User: The target is Dictyostelium discoideum rpabc3, a subunit of DNA-directed RNA polymerases I, II and III: MTSILFEDTFEVKEIDPDGKKFDRVSRFVCYSENYEMDLQIDIATHIYPLGHERFKMVLASSLNLDGSSDNSGSYDTNKPSLADKYDYVMYGKIFKYQKENSSSKVSVFASFGGLLVLLQGDPRYLPGIELDARIYLLIKKA

The starting antibody Fv, its heavy (HC) and light (LC) chains each numbered sequentially, is: VH: QVQLVQSGAEVKKPGASVKVSCKASGYDFTSYFLHWVRQAPGQGLEWMGYIRAFFGLIKYNEKFRGKATMTSDTSASTAYMELSSLRSDDTAVYYCARDSRIKPGFAYWGQGTTVTVSS VL: DIVMTQSPSTLSASVGDRVTITCKASQDIKYKVAWYQQKPGKAPKLLISDASTLQSGVPSRFSGSGSGTEFTLTISSLQPDDFATYFCQQLLESPYTFGQGTKLEIK

Predicted complex (target, then binder):
């Protein structure tokens, strides 16, 4: 329960706005519904096709439903997990955390096996999001 | 209060270029798509493209690629559109407009900049 | 590119009339339609977003409906201020194309 660091529902605004650079990956530019977050996210679309759809995104420190730690970047398929509720799961690392000079917003940069994620918004809604933190990113269609 | 203020009317000869500005105030300029829309005399609206400054994104309607060049100065909260190699059919009113984040629609528009191209 | 086709192109009506303007999309655009009012010499004004959501400050006589490929803008009782040109726009995917417009004239 307390392993969830952030969740919101996102609207896809643009798909591959710079042109498609890789056949198996698309870049999505999104707005969030509740916390006014800006999101740019790379998704392996050959595995998880996603179009102009609403999706729920969760950032979590662990897939365990009881809130216990999981540092392996894999999950035990023999136990109930947070991943069971979602369609697409990535494990990665926050590699940059940057405060914007003229804004109260922060920019969070994460990498999930080379797939890039940029999340920008009010840090009050991103507690527990820190540089070098390892996180899970989970998506389901809303 | 959100406001978009555009540069004044321009009269140009064929072959010249023109640069239209759109100064934004009352919101975080980098956090919204800013669009350009043209309207030829007595005609409808045509979407030309957008800038999304935070992500460094610029996208053109292919009809205007090579004709229009869109840039921005985030420190001045100002977007620019330059039209090159002007022809008489580039005569139009050019608008900037800001999109809405969740529900689609351009809620805020500049007052428009009339560009007239005549021999 | 998604084509937005409006009908009618011109509509003559009297104060107090109920009018309906239709916009058809060349493919399914879900609810991603906006409606605008434009008066001569002025920028367009957003009336309706997301097919049916009335913008703040827009009179309740304006309403929008539809989904998928067919959308309508309705004015329940025309006022003198409503004589203008109306545009629909799809906002599903770029290029974010407009309908050709409907001119609403005093009869």
């Amino acid at each position: 329960m307390t392993s969830i660091l952030f969740e919101d529902t996102f609207e896809v605004k643009e798909i591959d706005p710079d042109g498609k650079k890789f056949d198996r990956v698309s870049r999505f530019v999104c707005y969030s519904e509740n916390y006014e977050m800006d999101l740019q996210i790379d998704i392996a679309t050959h595995i998880y096709p996603l179009g102009h759809e609403r999706f729920k995104m969760v950032l979590a420190s662990s897939l365990n439903l009881d809130g216990s730690s999981d540092n392996s970047g894999s999950y035990d398929t023999n136990k109930p997990s947070l991943a069971d509720k979602y369609d697409y799961v990535m494990y990665g690392k926050i590699f940059k955390y940057q405060k914007e000079n003229s804004s109260s917003k922060v920019s969070v940069f994460a990498s999930f096996g080379g797939l890039l994620v940029l999340l920008q918004g009010d840090p009050r809604y991103l507690p527990g999001i820190e540089l070098d933190a390892r996180i899970y990113l989970l998506i389901k269609k809303a | 209060q959100v406001q978009l203020v555009q540069s004044g009317a321009e009269v140009k000869k064929p072959g010249a270029s023109v640069k239209v500005s759109c100064k934004a105030s009352g919101y975080d300029f980098t956090s919204y798509f800013l669009h350009w829309v043209r309207q030829a005399p007595g005609q409808g609206l045509e979407w030309m493209g957008y800038i999304r400054a935070f992500f460094g994104l610029i996208k053109y309607n292919e009809k205007f690629r090579g004709k229009a060049t869109m840039t921005s100065d985030t420190s001045a909260s100002t977007a620019y559109m330059e039209l090159s190699s002007l022809r008489s059919d580039d005569t139009a009113v050019y608008y900037c407009a800001r999109d809405s984040r969740i529900k689609p629609g351009f809620a805020y528009w500049g007052q428009g900049t009339t560009v007239t191209v005549s021999s | 590119d998604i084509v937005m086709t409006q009908s009618p192109s011109t509509l003559s009506a009297s104060v107090g009339d109920r009018v309906t303007i239709t916009c058809k999309a060349s493919q399914d655009i879900k609810y991603k339609v906006a409606w605008y009012q434009q008066k001569p010499g002025k920028a367009p004004k957003l009336l309706i977003s997301d097919a049916s959501t009335l913008q703040s400050g827009v009179p309740s006589r304006f309403s929008g409906s539809g989904s998928g490929t067919e959308f309508t803008l309705t004015i329940s009782s025309l006022q003198p201020d409503d004589f203008a040109t109306y545009f629909c726009q799809q906002l599903l995917e770029s290029p974010y194309t407009f309908g050709q417009g409907t001119k609403l004239e005093i009869k």

Expert: Every structure and binding outcome here is predicted; none is measured.

User: How does binding shift with lysine, histidine and glutamate in place of HC Phe33, Phe55 and Arg101, plus asparagine in place of LC Lys30?

Expert: Both phenylalanines cover target Val29, Arg101 pairs with target Asp38, and Lys30 hydrogen-bonds to target His52's backbone. Predicted binding shifts far below the template, meaning the best design so far. No reliable pose emerges; lost aromatic packing and an acid facing Asp38 may both hurt.

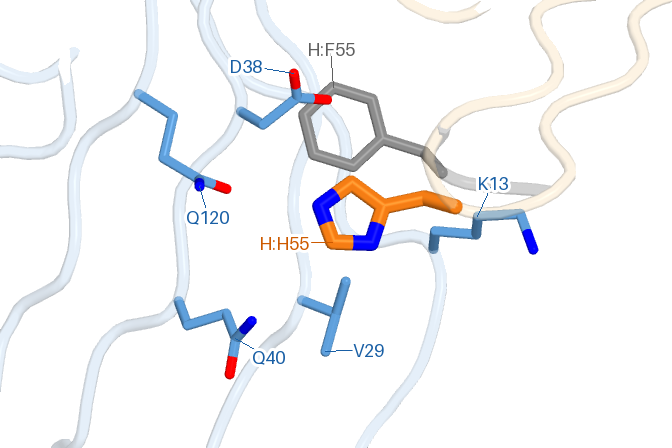
Histidine (orange) in place of HC Phe55 (gray, overlaid on the new pose), with target Val29, Asp38 and Gln40 (blue). These views use one predicted model apiece and draw its polar contacts as dashes; the description keeps to bonds found in a majority of the models.

User: What is the impact of glycine in place of LC Glu93?

Expert: Glu93 rests against target His52. The predicted impact is negligible. Glycine only grazes the target, so this side chain seems dispensable.

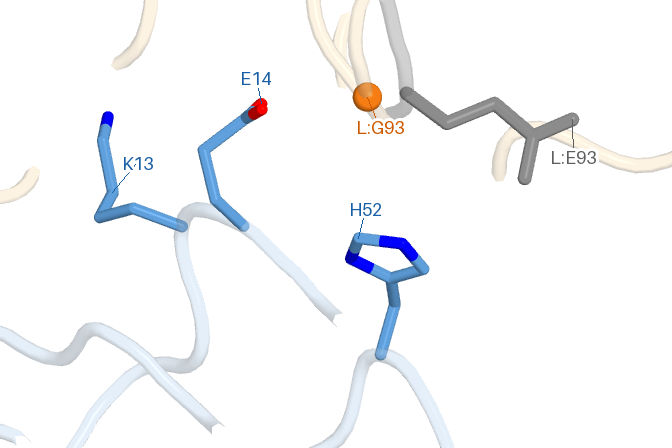
Glycine in place of LC Glu93, with target Lys13, Glu14 and His52.

User: Weaker or stronger: glutamate in place of LC Gln55?

Expert: Gln55 has no lasting target contact. Neither, as modelled. Glutamate also stays off the interface, which probably explains it.

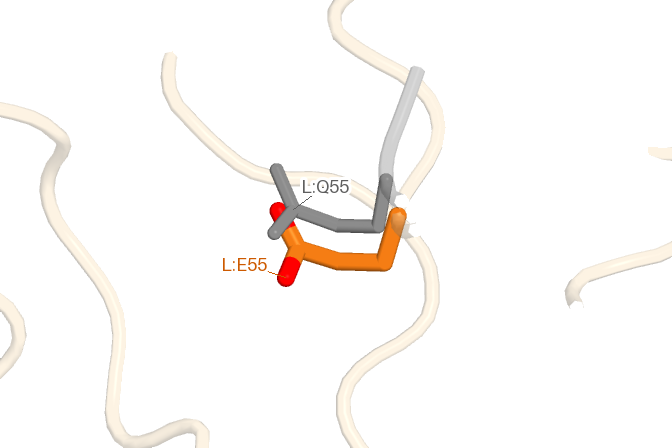
Glutamate in place of LC Gln55, with no target residue nearby.

User: How does binding shift with isoleucine in place of HC Arg101 and aspartate in place of LC Lys32?

Expert: The originals form salt bridges with target Asp38 and Glu11, respectively. Predicted binding shifts downward. In an altered pose, aspartate pairs with target Lys13 and isoleucine hardly engages, suggesting the original bridges help position the antibody.

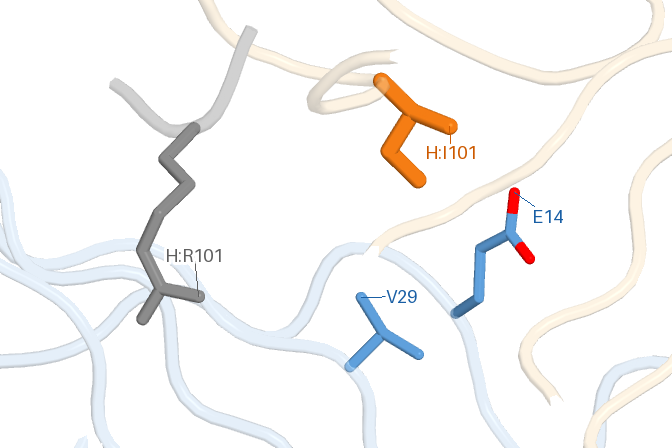
Isoleucine in place of HC Arg101, old binder overlaid on the new pose, with target Glu14 and Val29.

User: What is the impact of threonine, valine and glutamate in place of HC Phe54, Phe55 and Arg101, plus leucine in place of LC Lys32?

Expert: Both rings touch target Leu118, while the others supply those salt bridges. The predicted impact is strongly negative. No dependable pose remains, plausibly because packing and charge pairing disappear together.

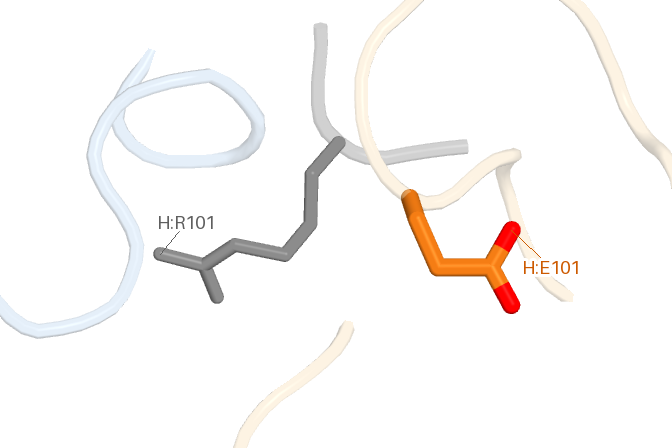
Glutamate in place of HC Arg101, old binder overlaid on the new pose, with no target residue nearby.

User: Weaker or stronger: isoleucine and valine in place of HC Phe55 and Asp99?

Expert: Phe55 spans target Val29, Asp38, Leu39, Gln40 and Leu118; Asp99 grazes target Tyr31. Much weaker, as modelled. Isoleucine only skims the strands and valine makes no stable contact. A broad ring may fit better, though neither change is isolated.

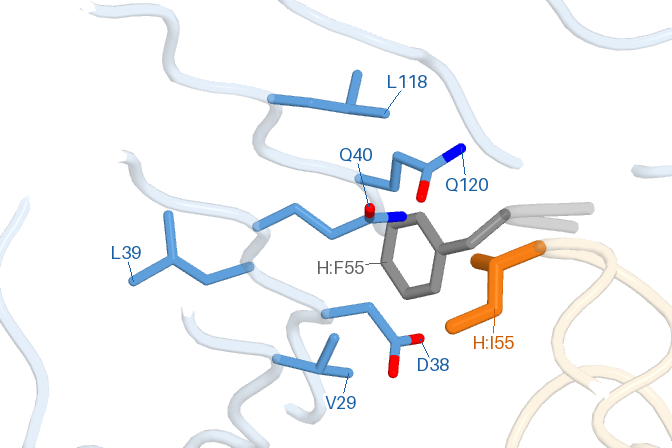
Isoleucine in place of HC Phe55, with target Val29, Asp38 and Gln40.

User: How does binding shift with serine and histidine in place of HC Ala53 and Ser100, plus alanine and phenylalanine in place of LC Val33 and Tyr96?

Expert: Only Tyr96 engages steadily, hydrogen-bonding to target Glu14 and the Lys13 backbone. Predicted binding probably shifts downward. Histidine and phenylalanine merely brush Lys13, and HC Lys59 loses its Glu14 salt bridge. The responsible change is unclear.

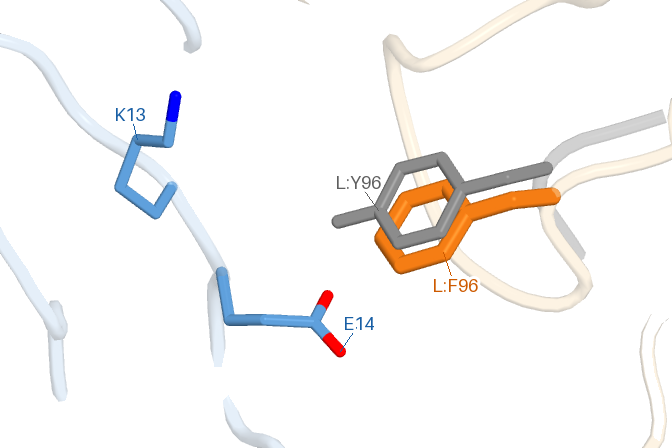
Phenylalanine in place of LC Tyr96, with target Lys13 and Glu14.

User: What is the impact of tyrosine, serine and tyrosine in place of HC Asp28, Lys59 and Arg101, plus asparagine in place of LC Tyr96?

Expert: Asp28 grazes target Lys105, Lys59 and Tyr96 hold target Glu14, and Arg101 bonds to target Asp38 and neighboring backbone. Strongly negative, the prediction says. The pose is uncertain, perhaps because two polar anchors are disrupted at once.

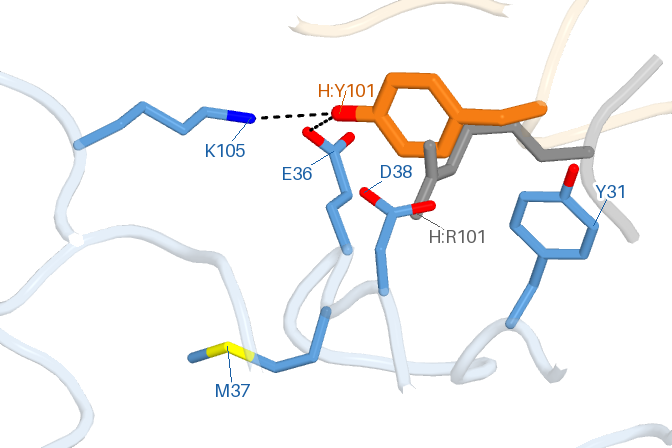
Tyrosine in place of HC Arg101, with target Glu36, Met37 and Asp38.

User: Weaker or stronger: histidine in place of HC Leu57?

Expert: Leu57 leans on target Pro17. Weaker, as modelled. Histidine keeps that contact and hydrogen-bonds to target Gln40, but HC Phe33 loses packing against target Lys13, Glu14 and Tyr31, which may outweigh the gain.

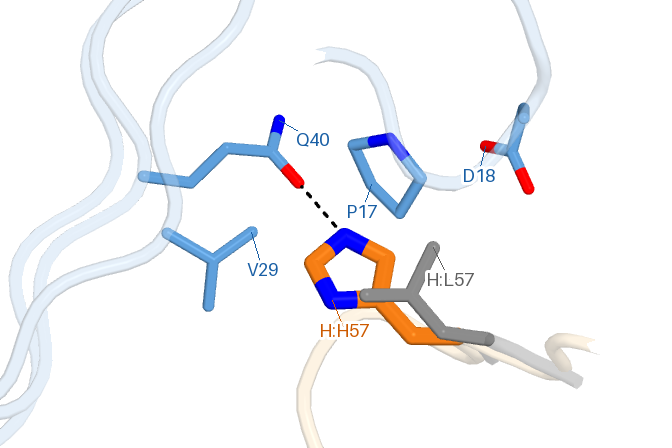
Histidine in place of HC Leu57, with target Pro17, Val29 and Gln40.

User: How does binding shift with lysine in place of HC Tyr50 and asparagine in place of LC Tyr96?

Expert: Both tyrosines hydrogen-bond to target Glu14. Predicted binding shifts sharply downward. Lysine pairs with Glu14, but asparagine disengages and HC Phe33 and Phe55 lose some packing. An added salt bridge apparently cannot replace both rings.

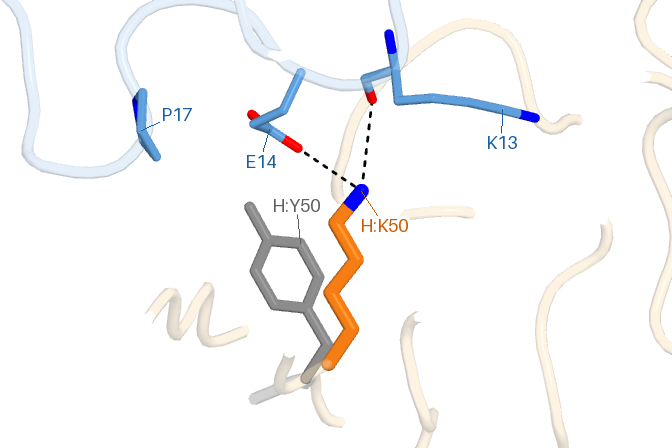
Lysine in place of HC Tyr50, with target Lys13, Glu14 and Pro17.

User: What is the impact of leucine in place of LC Lys30?

Expert: Lys30 bonds to target His52's backbone. The predicted impact is probably negative. Leucine lies against target His52 and Glu53, perhaps too little to offset losing that bond and HC Tyr50's bond to target Glu14.

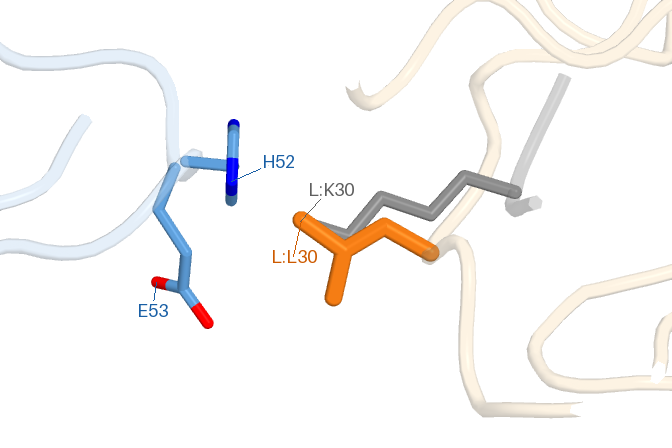
Leucine in place of LC Lys30, with target His52 and Glu53.

User: Weaker or stronger: histidine and asparagine in place of HC Arg52 and Pro104?

Expert: Arg52 pairs with target Asp38; Pro104 has no stable contact. Stronger, as modelled, so this mutant becomes the template. Histidine hydrogen-bonds to target Tyr31, asparagine to target Glu11 and Lys13, and HC Ser31 picks up Asp38. This wider network may explain the gain, with either change contributing.

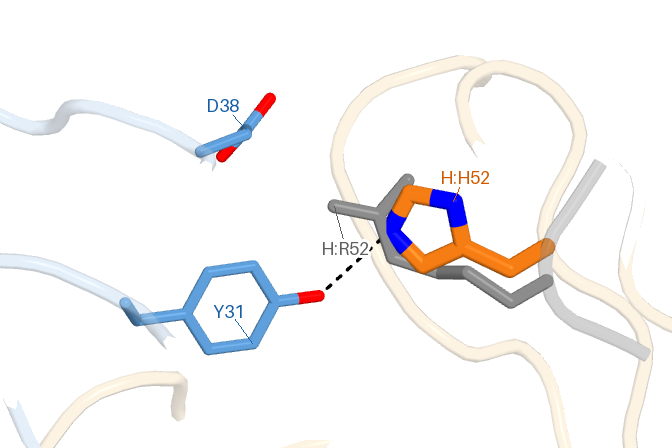
Histidine in place of HC Arg52, with target Tyr31 and Asp38.

User: How does binding shift with isoleucine and glutamine in place of HC Tyr32 and Phe54?

Expert: Tyr32 brushes target Tyr31; Phe54 covers target Asp38 and Gln120. Predicted binding shifts downward. Isoleucine settles against Tyr31, but glutamine keeps only Gln120, and HC Ser31 loses bonds to target Asp38 and Lys105. The missing ring may be responsible.

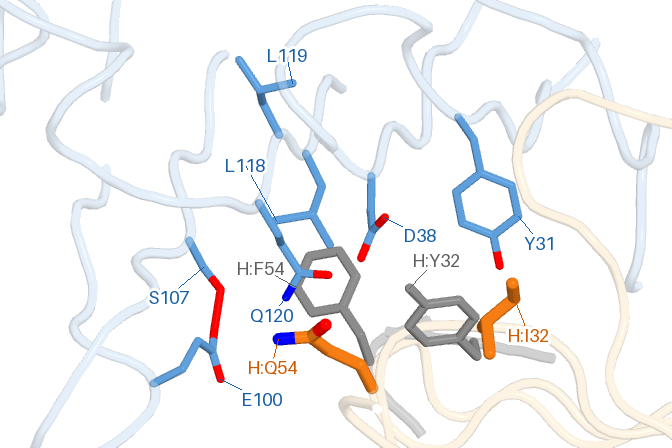
Isoleucine and glutamine in place of HC Tyr32 and Phe54, with target Tyr31, Asp38 and Gln120.

User: What is the impact of phenylalanine in place of LC Tyr96 alone?

Expert: Tyr96 still bonds to target Lys13 and Glu14. The predicted impact is slightly positive, and the change joins the template. Phenylalanine rests against Glu14, suggesting the ring matters more than the hydroxyl, which is costly to strip of water.

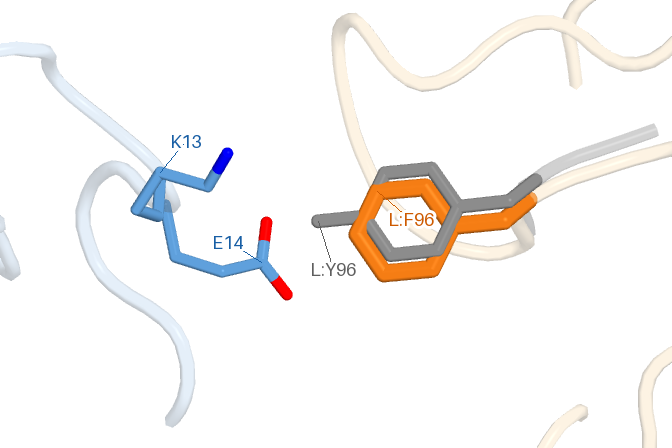
Phenylalanine in place of LC Tyr96, with target Lys13 and Glu14.

User: Weaker or stronger: asparagine, tyrosine and glycine in place of HC Ser100, Phe106 and Ala107, plus leucine in place of LC Lys30?

Expert: Only Lys30 makes steady contact, against target His52. Slightly stronger, as modelled; all four changes enter the template. Asparagine's backbone bonds to target Lys13, leucine meets target His52 and Glu53, and the others stay unengaged. Leucine alone probably hurts the starting design, so context seems to matter.

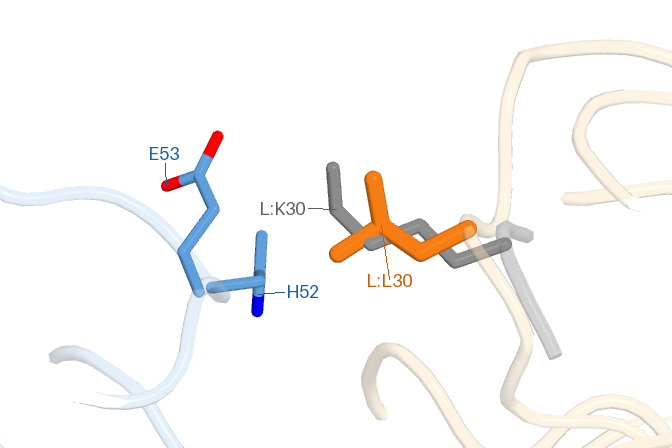
Leucine in place of LC Lys30, with target His52 and Glu53.

User: How does binding shift with glycine and tyrosine in place of LC Leu30 and Phe96?

Expert: Leu30 touches target His52 and Glu53, and Phe96 target Glu14. Predicted binding shifts downward. Tyrosine regains its hydrogen bonds, but glycine loses contact, and HC Asp99 and Asn100 lose bonds to target Lys13. Both changes plausibly contribute.

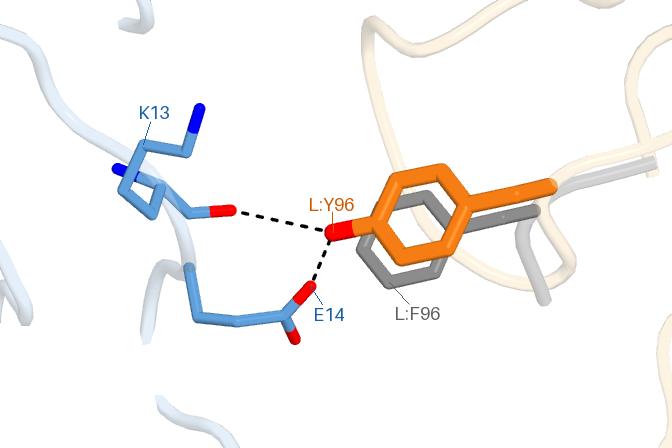
Tyrosine in place of LC Phe96, with target Lys13 and Glu14.

User: What is the impact of tyrosine in place of HC Ser31?

Expert: Serine's hydroxyl bonds to target Asp38, Lys105 and Gln120. The predicted impact is negligible, so serine stays. Tyrosine keeps the Gln120 bond and leans on Lys105, apparently an even trade of bonds for packing.

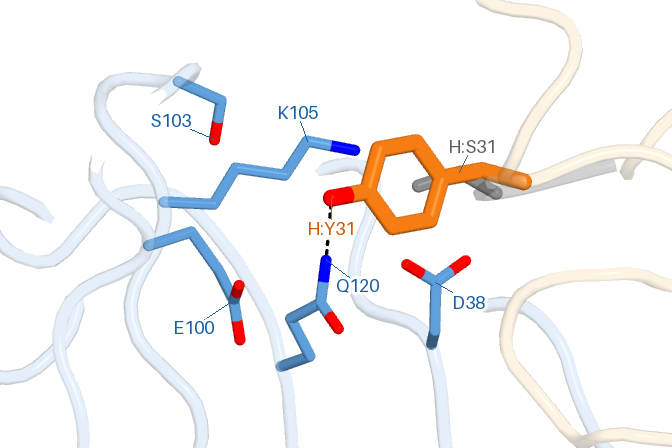
Tyrosine in place of HC Ser31, with target Asp38, Lys105 and Gln120.

User: Weaker or stronger: tryptophan in place of HC Tyr32 and glutamine in place of LC Tyr31?

Expert: HC Tyr32 skims target Tyr31; LC Tyr31 contacts target Glu11 and Arg54. Neither, as modelled, and the template stands. Tryptophan also only skims and glutamine disengages, so those contacts seem dispensable or offset by packing elsewhere.

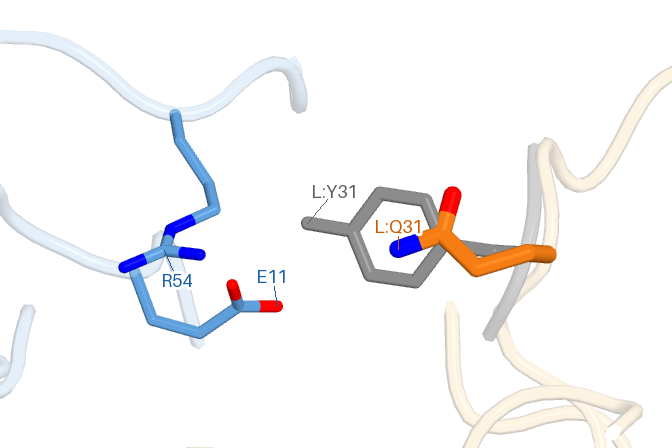
Glutamine in place of LC Tyr31, with target Glu11 and Arg54.

User: How does binding shift with glutamine and tryptophan in place of HC Phe54 and Ile102?

Expert: Phe54 covers target Asp38, Leu118 and Gln120; Ile102 lies along target Tyr31 through Glu33. Predicted binding shifts downward. Tryptophan extends to target Phe10 and Arg54, while glutamine holds only Gln120. Losing Phe54 is again a suspect, though never isolated.

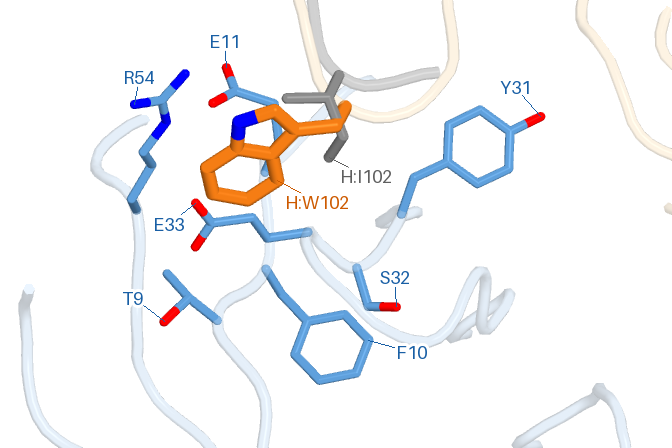
Tryptophan in place of HC Ile102, with target Phe10, Glu33 and Arg54.

User: Which design is best overall?

Expert: The template carrying HC His52, Asn100, Asn104, Tyr106 and Gly107 with LC Leu30 and Phe96, predicted to bind far better than the start: VH: QVQLVQSGAEVKKPGASVKVSCKASGYDFTSYFLHWVRQAPGQGLEWMGYIHAFFGLIKYNEKFRGKATMTSDTSASTAYMELSSLRSDDTAVYYCARDNRIKNGYGYWGQGTTVTVSS VL: DIVMTQSPSTLSASVGDRVTITCKASQDILYKVAWYQQKPGKAPKLLISDASTLQSGVPSRFSGSGSGTEFTLTISSLQPDDFATYFCQQLLESPFTFGQGTKLEIK

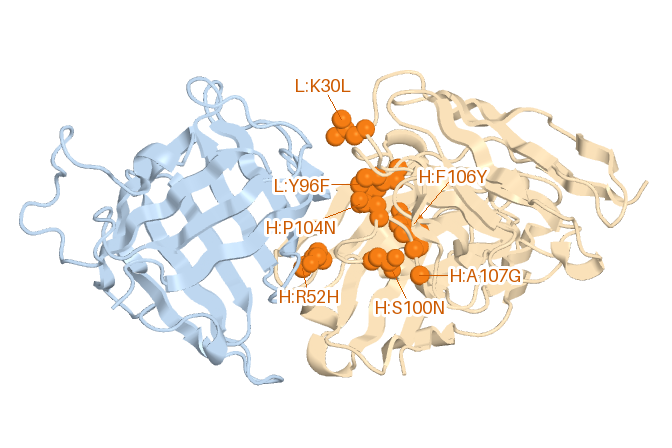
The final complex, target pale blue and binder pale orange, with changed side chains as orange spheres.

User: What does this target want from a binder?

Expert: The predictions favor aromatic rings at HC 33, 54 and 55 across the target strands bearing Val29, Asp38 and Leu118, with leucine at HC 57 beside target Pro17. They favor positive charges facing target acids: HC Arg101 at Asp38, HC Lys59 at Glu14 and LC Lys32 at Glu11. HC Tyr50 and LC Phe96 suit the surface around target Glu14, while HC His52 and Asn104 together add hydrogen bonds to target Tyr31, Glu11 and Lys13.

They disfavor mutants that reverse those charges or swap the central rings for smaller or polar side chains, although that evidence comes from combined changes. LC 55 and 93 appear tolerant, and extra contacts are not expected to help when they disturb existing packing.